# Editing a minibinder against the pneumococcal PTS sugar transporter subunit IIA

The target is PTS sugar transporter subunit IIA from Streptococcus pneumoniae.

Target sequence: MQVSSYVQSSKINKFENNVFRQYFSKENFLICTESDKVNLLEKMVEGLSVGESNEFEQSLLYGIKQREELSSVVFSEKIAVPHPIQPFGTEGKVSVAICKDSLLWDNQSSHVQLVFLLSPSIYGNEGLATVTKKIVSLTENDELQNQLISCNNFEDFINIFEKIK

Starting binder sequence: HRRDRRARARRILRLRRRLSRRARRARRSGVARRIIRNFASLFDLILYFFIDNYDDVDEVLEFLEERVRRADDRLEREARR

Folding the sequences together gives this model.
Amino acid sequence: MQVSSYVQSSKINKFENNVFRQYFSKENFLICTESDKVNLLEKMVEGLSVGESNEFEQSLLYGIKQREELSSVVFSEKIAVPHPIQPFGTEGKVSVAICKDSLLWDNQSSHVQLVFLLSPSIYGNEGLATVTKKIVSLTENDELQNQLISCNNFEDFINIFEKIK
Amino acid sequence: HRRDRRARARRILRLRRRLSRRARRARRSGVARRIIRNFASLFDLILYFFIDNYDDVDEVLEFLEERVRRADDRLEREARR
Repeated sequence: MQVSSYVQSSKINKFENNVFRQYFSKENFLICTESDKVNLLEKMVEGLSVGESNEFEQSLLYGIKQREELSSVVFSEKIAVPHPIQPFGTEGKVSVAICKDSLLWDNQSSHVQLVFLLSPSIYGNEGLATVTKKIVSLTENDELQNQLISCNNFEDFINIFEKIK
Repeated sequence: HRRDRRARARRILRLRRRLSRRARRARRSGVARRIIRNFASLFDLILYFFIDNYDDVDEVLEFLEERVRRADDRLEREARR
């Protein structure tokens, strides 16, 4: 008797649930103590550079600057999603910063408390659509935003974030 | 492949034009102006980043179309205030 179809359906669901998780790590999560956007971005990119080329930090920072010259990366009153004009990483990663005292982001007087820095892979980005959809849903839910801003560690952050639909 | 990419880009641009028309009707509202700005950032993420870097572009486009529908409703209410 073969049960492969039932088991395959269960494995597919678990695989889809886990793929976006690979973008997040404790090593790329921080509570922001910076008062300056550029200093914060430099710190976040430094964390993302582990395992990357010597040129990665400079390339990613410049790519983020180039992207922001086109238009704002502020997605809501409290959330910024910096990302580069093109991918530079060998693995897709997200760096998360929580700025409890809010951080002035741009000359439009936008102040943010959640920063999701997206660093896409040059090889492919399975699961990044799920990350993006969760961030968009988050921008529409003040209670979830406040819960995430109140987190003090990665484990609490990711437990809340992974449940966003 | 190239036809699919162009069709997806046209869908995004149509959504942007729809919200831009709504924004012109509500341009005096601070709330409406902020909604349009935030969606402009989302459109640019998808247009510049998603089309070339996502395997699931059609899924994201369907998601975006639903969110644009919700934003249209909110902007219409703002225009009536």

All structures and binding effects described here are computed predictions rather than measurements.

## L42M and F63M

With L42M and F63M in the binder, predicted binding was about the same, so the parent sequence (the best design so far) stayed. M42 kept leucine's contact with target V136 and also reached target F75, while M63 lay against target K133 and V136 as phenylalanine had. Flexible, nonpolar methionine seemed an adequate substitute at both helical sites.

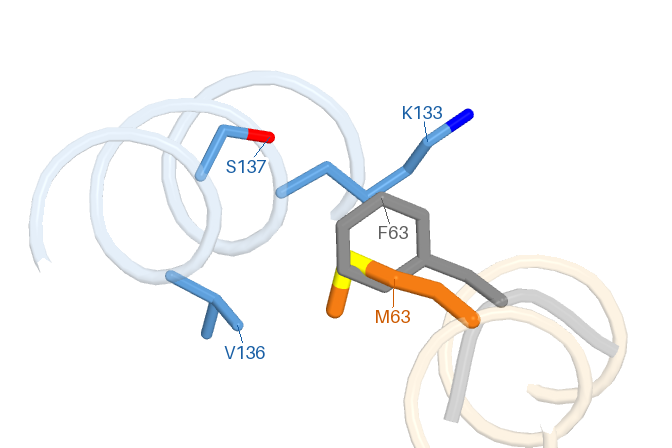
F63M beside target K133, V136 and S137, with the old side chain in gray, the new one in orange and target residues in blue. Throughout, dashed lines are the polar contacts of just the one model drawn; only those that persist from model to model count as bonds in the text.

## N38D and Y54S

The N38D and Y54S candidate was disfavored by the calculation. Binder N38 had rested on target F75 and hydrogen-bonded to its backbone, but aspartate, which lacks the amide donor, only grazed the area. In the binder's loop, serine gave up Y54's packing on target L128 and A129 and its hydrogen bond to T132. Either loss could have been responsible.

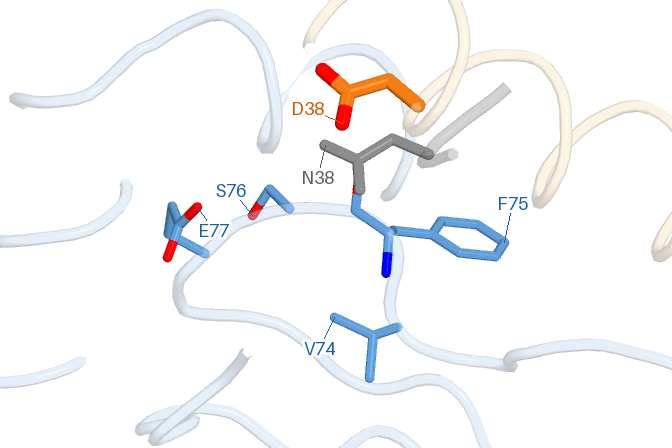
N38D with target V74, F75, S76 and E77.

## F49G and D55K

Together, F49G and D55K were predicted to impair binding severely, and no reliable binding pose emerged. Binder F49, in helix 2, had sat among target H83, L118, P120 and L128. Glycine would leave that space empty and tends to destabilize helices. The charge reversal at loop residue 55, which had only brushed target E126, may also have mattered.

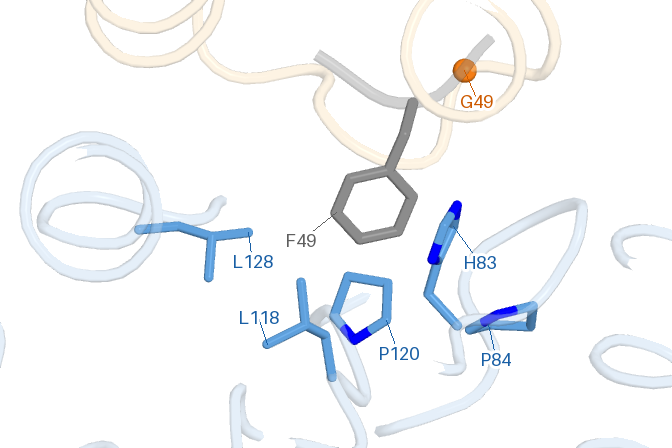
F49G, laid onto the parent sequence's pose, with target H83, P84, L118, P120 and L128.

## D55K and E59K

The D55K and E59K edits made the modelled interaction much weaker, again without a dependable pose. Binder E59, in helix 3, had formed a salt bridge with target K133, so lysine there could turn attraction into repulsion. D55K was shared with the previous candidate, however, and could not be cleared of blame.

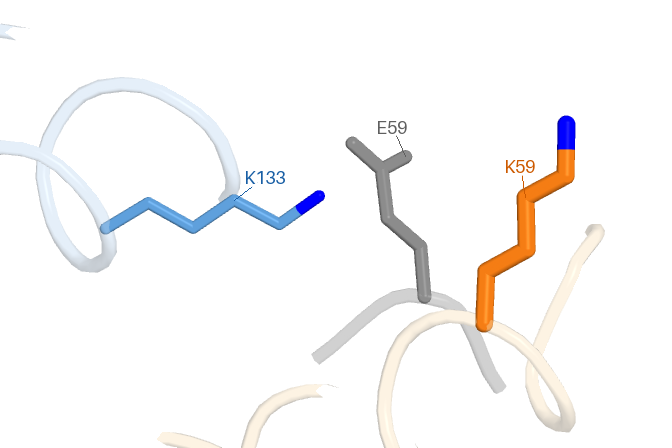
E59K with target K133.

## D55R and V60Y

The candidate carrying D55R and V60Y was inferior by the score. Binder R55 remained at the fringe of target E126. Y60 extended valine's contact with target A129 to T132 and K133, and hydrogen-bonded to T132. Meanwhile, binder N53 and Y54 lost their packing on target P87 and L128, respectively. The larger ring may have gained its contacts at the nearby loop's expense.

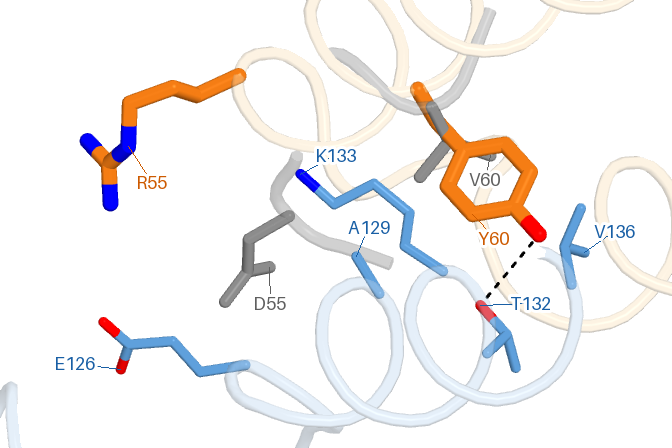
V60Y and D55R with target E126, A129, T132, K133 and V136.

## N38H and A79R

Introducing N38H and A79R left predicted binding essentially unchanged, and the parent sequence was retained. Binder H38 lost asparagine's hydrogen bond and packing at target F75, while position 79 had no lasting target contact before or after. That hydrogen bond therefore looked dispensable, suggesting that the earlier N38D and Y54S penalty came from the new charge or the missing tyrosine.

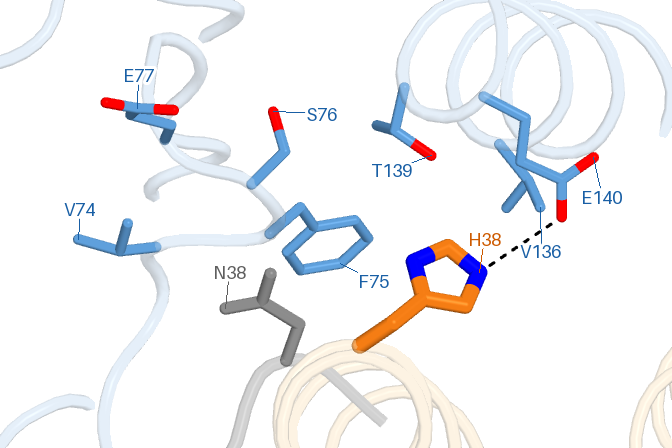
N38H with target F75, S76, T139, E140 and their neighbors.

## L45E and R67M

The modelled interaction got weaker with L45E and R67M, and the binder could not be placed with confidence. Binder L45 had packed against target F75 and H83, where a carboxylate would probably be costly to bury. Methionine at binder position 67 could not reproduce arginine's salt bridge to target E140 or its hydrogen bond to S137.

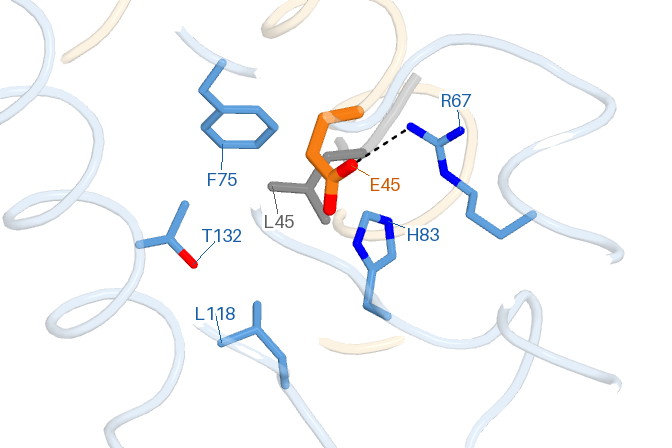
L45E with target R67, F75, H83, L118 and T132.

## D56F and F63S

The calculation strongly disfavored D56F with F63S and gave no trustworthy pose. Binder D56 had made only glancing contact with target A129, and phenylalanine put a bulky nonpolar ring into that loop. Serine at binder position 63 was probably too small and polar to cover target V136 and the aliphatic stem of K133.

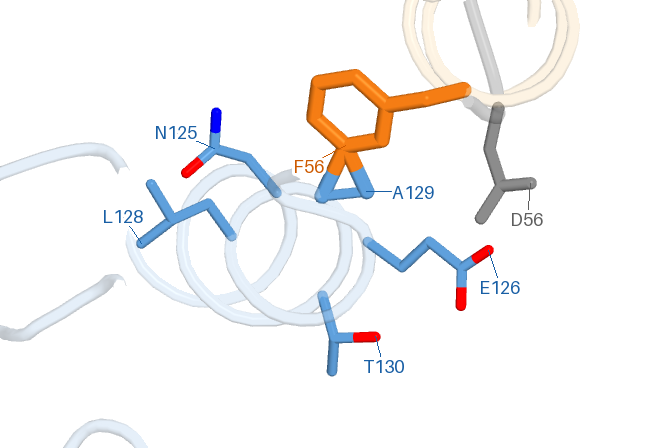
D56F with target N125, E126, L128, A129 and T130.

## F63Y and R67L

Combining F63Y and R67L was predicted to impair binding greatly, leaving the pose uncertain. Tyrosine kept the binder's ring at 63 but added a hydroxyl near target K133 and V136. Leucine removed the positive charge facing target E140. This was another setback involving binder R67, although the hydroxyl could have contributed.

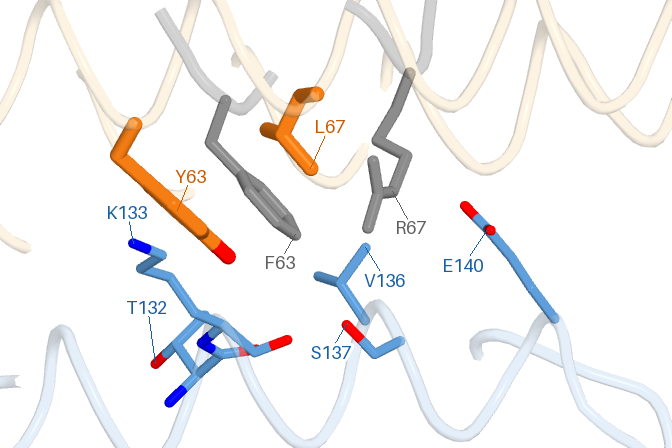
F63Y and R67L with target T132, K133, V136, S137 and E140.

## N53A and F63Q

The N53A and F63Q candidate was far inferior by the score and had no convincing pose. Binder N53 had touched target P87 and used its own backbone to hydrogen-bond to target N125. Alanine could in principle keep that bond, though it might reshape the loop. Glutamine at binder position 63 offered a polar amide to a patch that seemed to suit nonpolar groups.

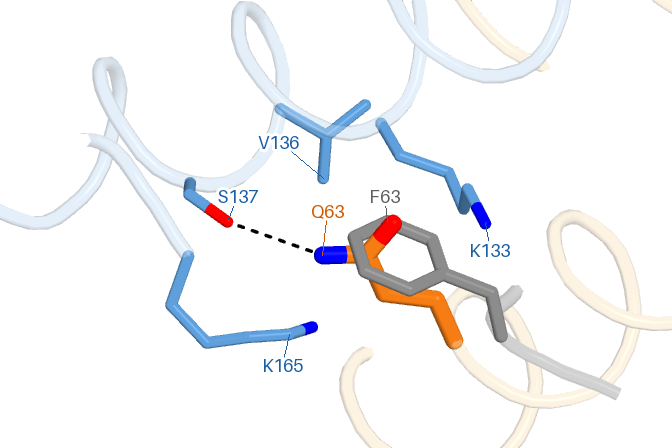
F63Q with target K133, V136, S137 and K165.

## L45D and F49W

With L45D and F49W, the modelled interaction got weaker and the binder's placement was unresolved. As with L45E, an acid replaced the leucine that had met target F75 and H83. Tryptophan may also have been too large for the space binder F49 had filled between target H83, L118, P120 and L128.

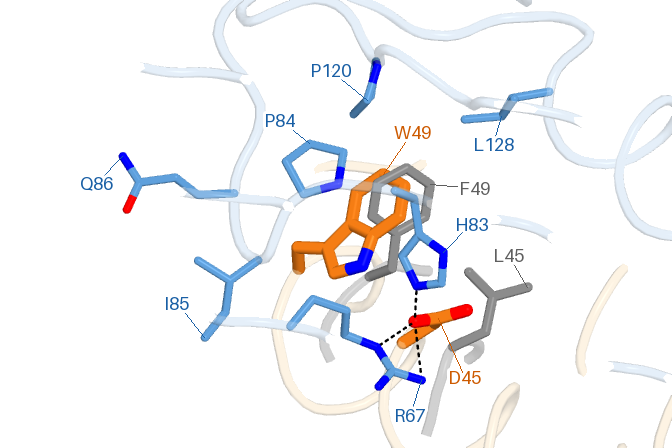
F49W and L45D with nearby target residues including H83, P84, P120 and L128.

## S41A and D56E

The S41A and D56E edits were predicted to improve binding, and this candidate became the parent sequence. Binder A41 still packed on target F75 but gave up serine's hydrogen bonds to the backbone of S72 and V74. Binder E56, one methylene longer than aspartate, lay against target E126 and A129 and hydrogen-bonded to the backbone of G127, L128 and A129.

That stretch leads into a target helix, where exposed backbone NH groups suit a carboxylate. The extra reach plausibly explained the gain, though alanine's preference for helices may also have helped.

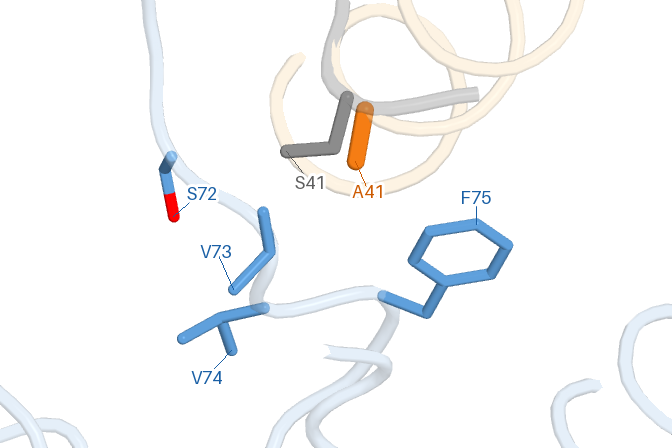
S41A with target S72, V73, V74 and F75.

## L45Y and E59Q

Adding L45Y and E59Q made the modelled interaction much stronger, and both were carried into the new parent sequence. Binder Y45 kept leucine's contacts with target F75 and H83, reached L118 and T132, and hydrogen-bonded to T132. Its ring appeared to fill the site more fully while finding a partner for its hydroxyl.

Binder Q59 traded the salt bridge to target K133 for a hydrogen bond and packed on K133 and A129, so a negative charge was not required there. Binder N53 also gained a hydrogen bond to the backbone of target N125. The two edits' shares of the gain could not be separated.

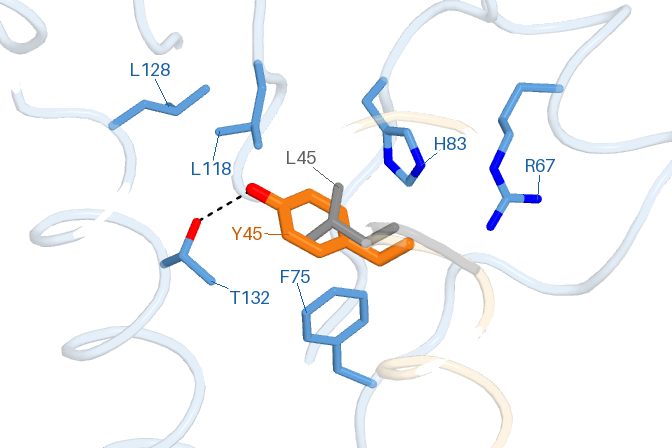
L45Y with target R67, F75, H83, L118, L128 and T132.

## Y48F and R67Q

Against the updated parent sequence, Y48F with R67Q was heavily disfavored by the calculation. Binder F48 kept tyrosine's contact with target L70 but lost the one with target R67. At the binder's own position 67, glutamine merely skimmed target V136, abandoning the salt bridge to E140 and the hydrogen bond to S137. Every replacement of this arginine had accompanied a decline, suggesting that its length and charge mattered.

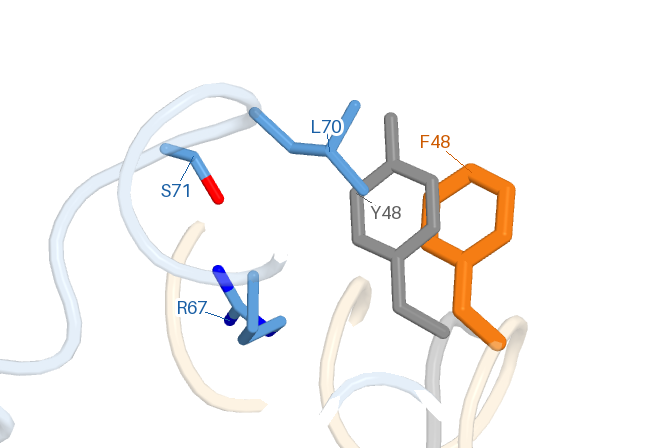
Y48F with target R67, L70 and S71.

## Y48E and F63M

A large drop in predicted binding followed Y48E and F63M. Binder E48 hardly reached target L70 and no longer packed on target R67, while binder F49 lost contact with target L118 and L128. M63 still covered target K133 and V136. Since F63M had been tolerated in an earlier background, losing the ring at 48 was the likelier cause.

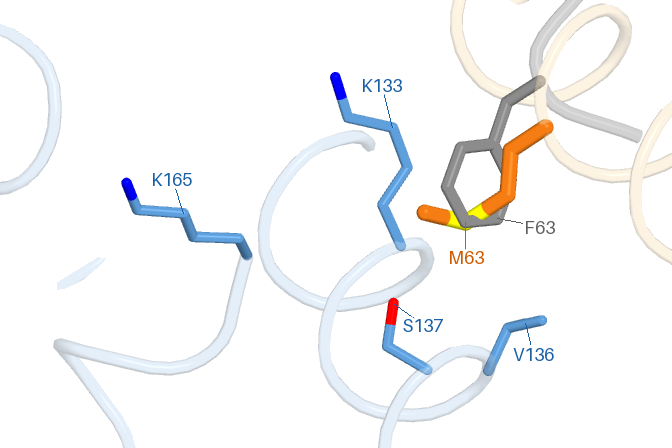
F63M with target K133, V136, S137 and K165.

## F50L and F63H

The F50L and F63H candidate was markedly inferior by the score. Binder L50 kept target L128 but lost A129, and the more polar H63 kept target K133 but lost V136. Binder N53 and E56 also lost hydrogen bonds to the backbone of target N125 and L128, respectively. Reduced nonpolar coverage may have loosened the neighboring loop's fit.

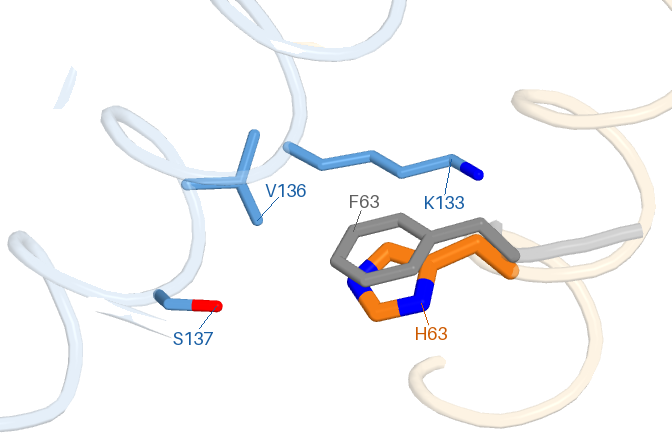
F63H with target K133, V136 and S137.

## Y45M and F50Y

With Y45M and F50Y, the modelled interaction got far weaker. Binder M45 touched only target F75 and H83, much as leucine had, giving up L118 and the hydrogen bond to T132. Binder Y50 formed its own hydrogen bond to T132 but lost target A129, and binder F49 lost target L118. Supplying the hydroxyl from another position apparently did not make up for the lost packing.

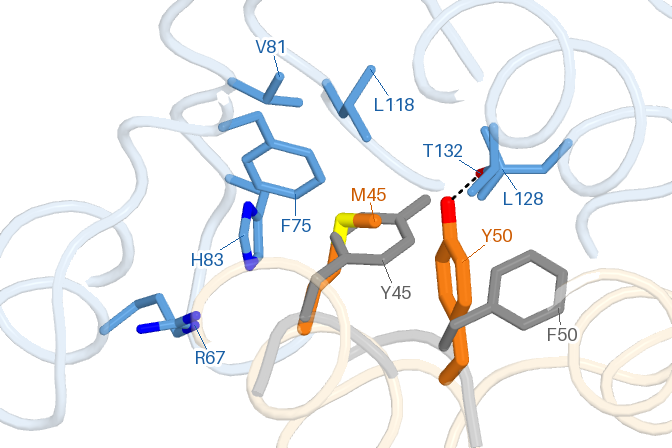
Y45M and F50Y with target residues including F75, H83, L118, L128 and T132.

## R37E and E56L

Making R37E and E56L was predicted to impair binding sharply. Binder position 37 had no persistent target contact in either form. L56 still touched target A129 but could not make glutamate's hydrogen bonds to the backbone of G127, L128 and A129. This supported a role for the carboxylate, although a longer-range effect of the charge reversal at 37 remained possible.

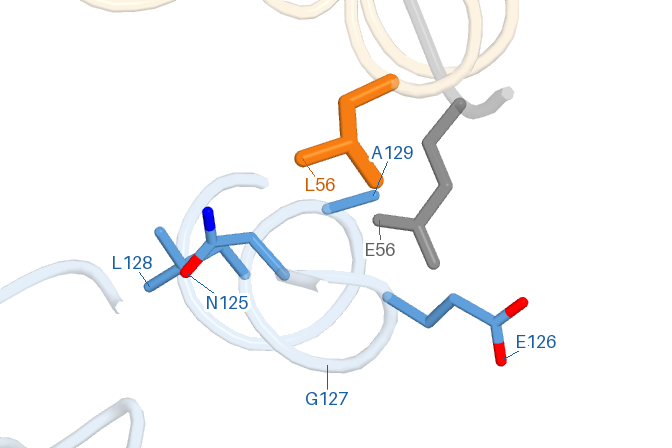
E56L with target N125, E126, G127, L128 and A129.

## The best design and what this target wants

The best design carried S41A, L45Y, D56E and E59Q. It was far superior to the start by the score, and its interface was predicted with confidence.

Final binder sequence: HRRDRRARARRILRLRRRLSRRARRARRSGVARRIIRNFAALFDYILYFFIDNYDEVDQVLEFLEERVRRADDRLEREARR

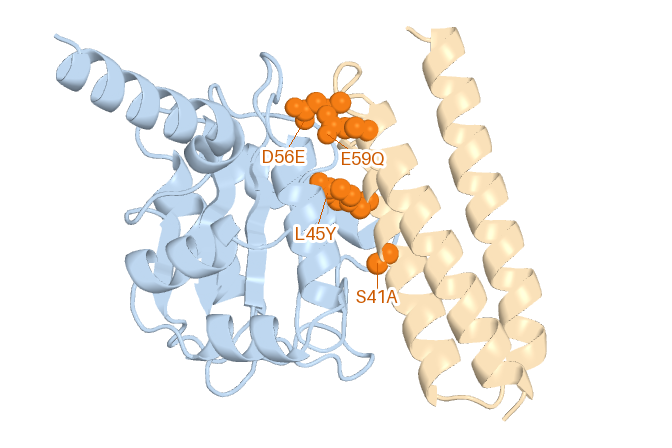
The final complex, with the target in pale blue, the binder in pale orange and side chains that differ from the start as orange spheres.

Because edits came in pairs, the preferences at single positions are inferences. The predictions favor an aromatic core on binder helix 2: tyrosine at 45 to span target F75, H83 and L118 and hydrogen-bond to T132, tyrosine at 48 against target R67 and L70, and phenylalanines at 49 and 50 around target L128. Alanine suffices at binder position 41. At 63, they favor a nonpolar group over target K133 and V136, with phenylalanine retained and methionine tolerated in the starting background.

Around that core, the predictions favor well-placed polar groups on the binder: glutamate at 56 for the backbone of target G127 to A129, glutamine at 59 for target K133, and arginine at 67 for target S137 and E140. They disfavor designs with acids at binder positions 45 or 48, glycine or tryptophan at 49, positive charges at 55 or 59, nonpolar residues at 56, polar groups at 63, or a neutral residue in place of the arginine at 67.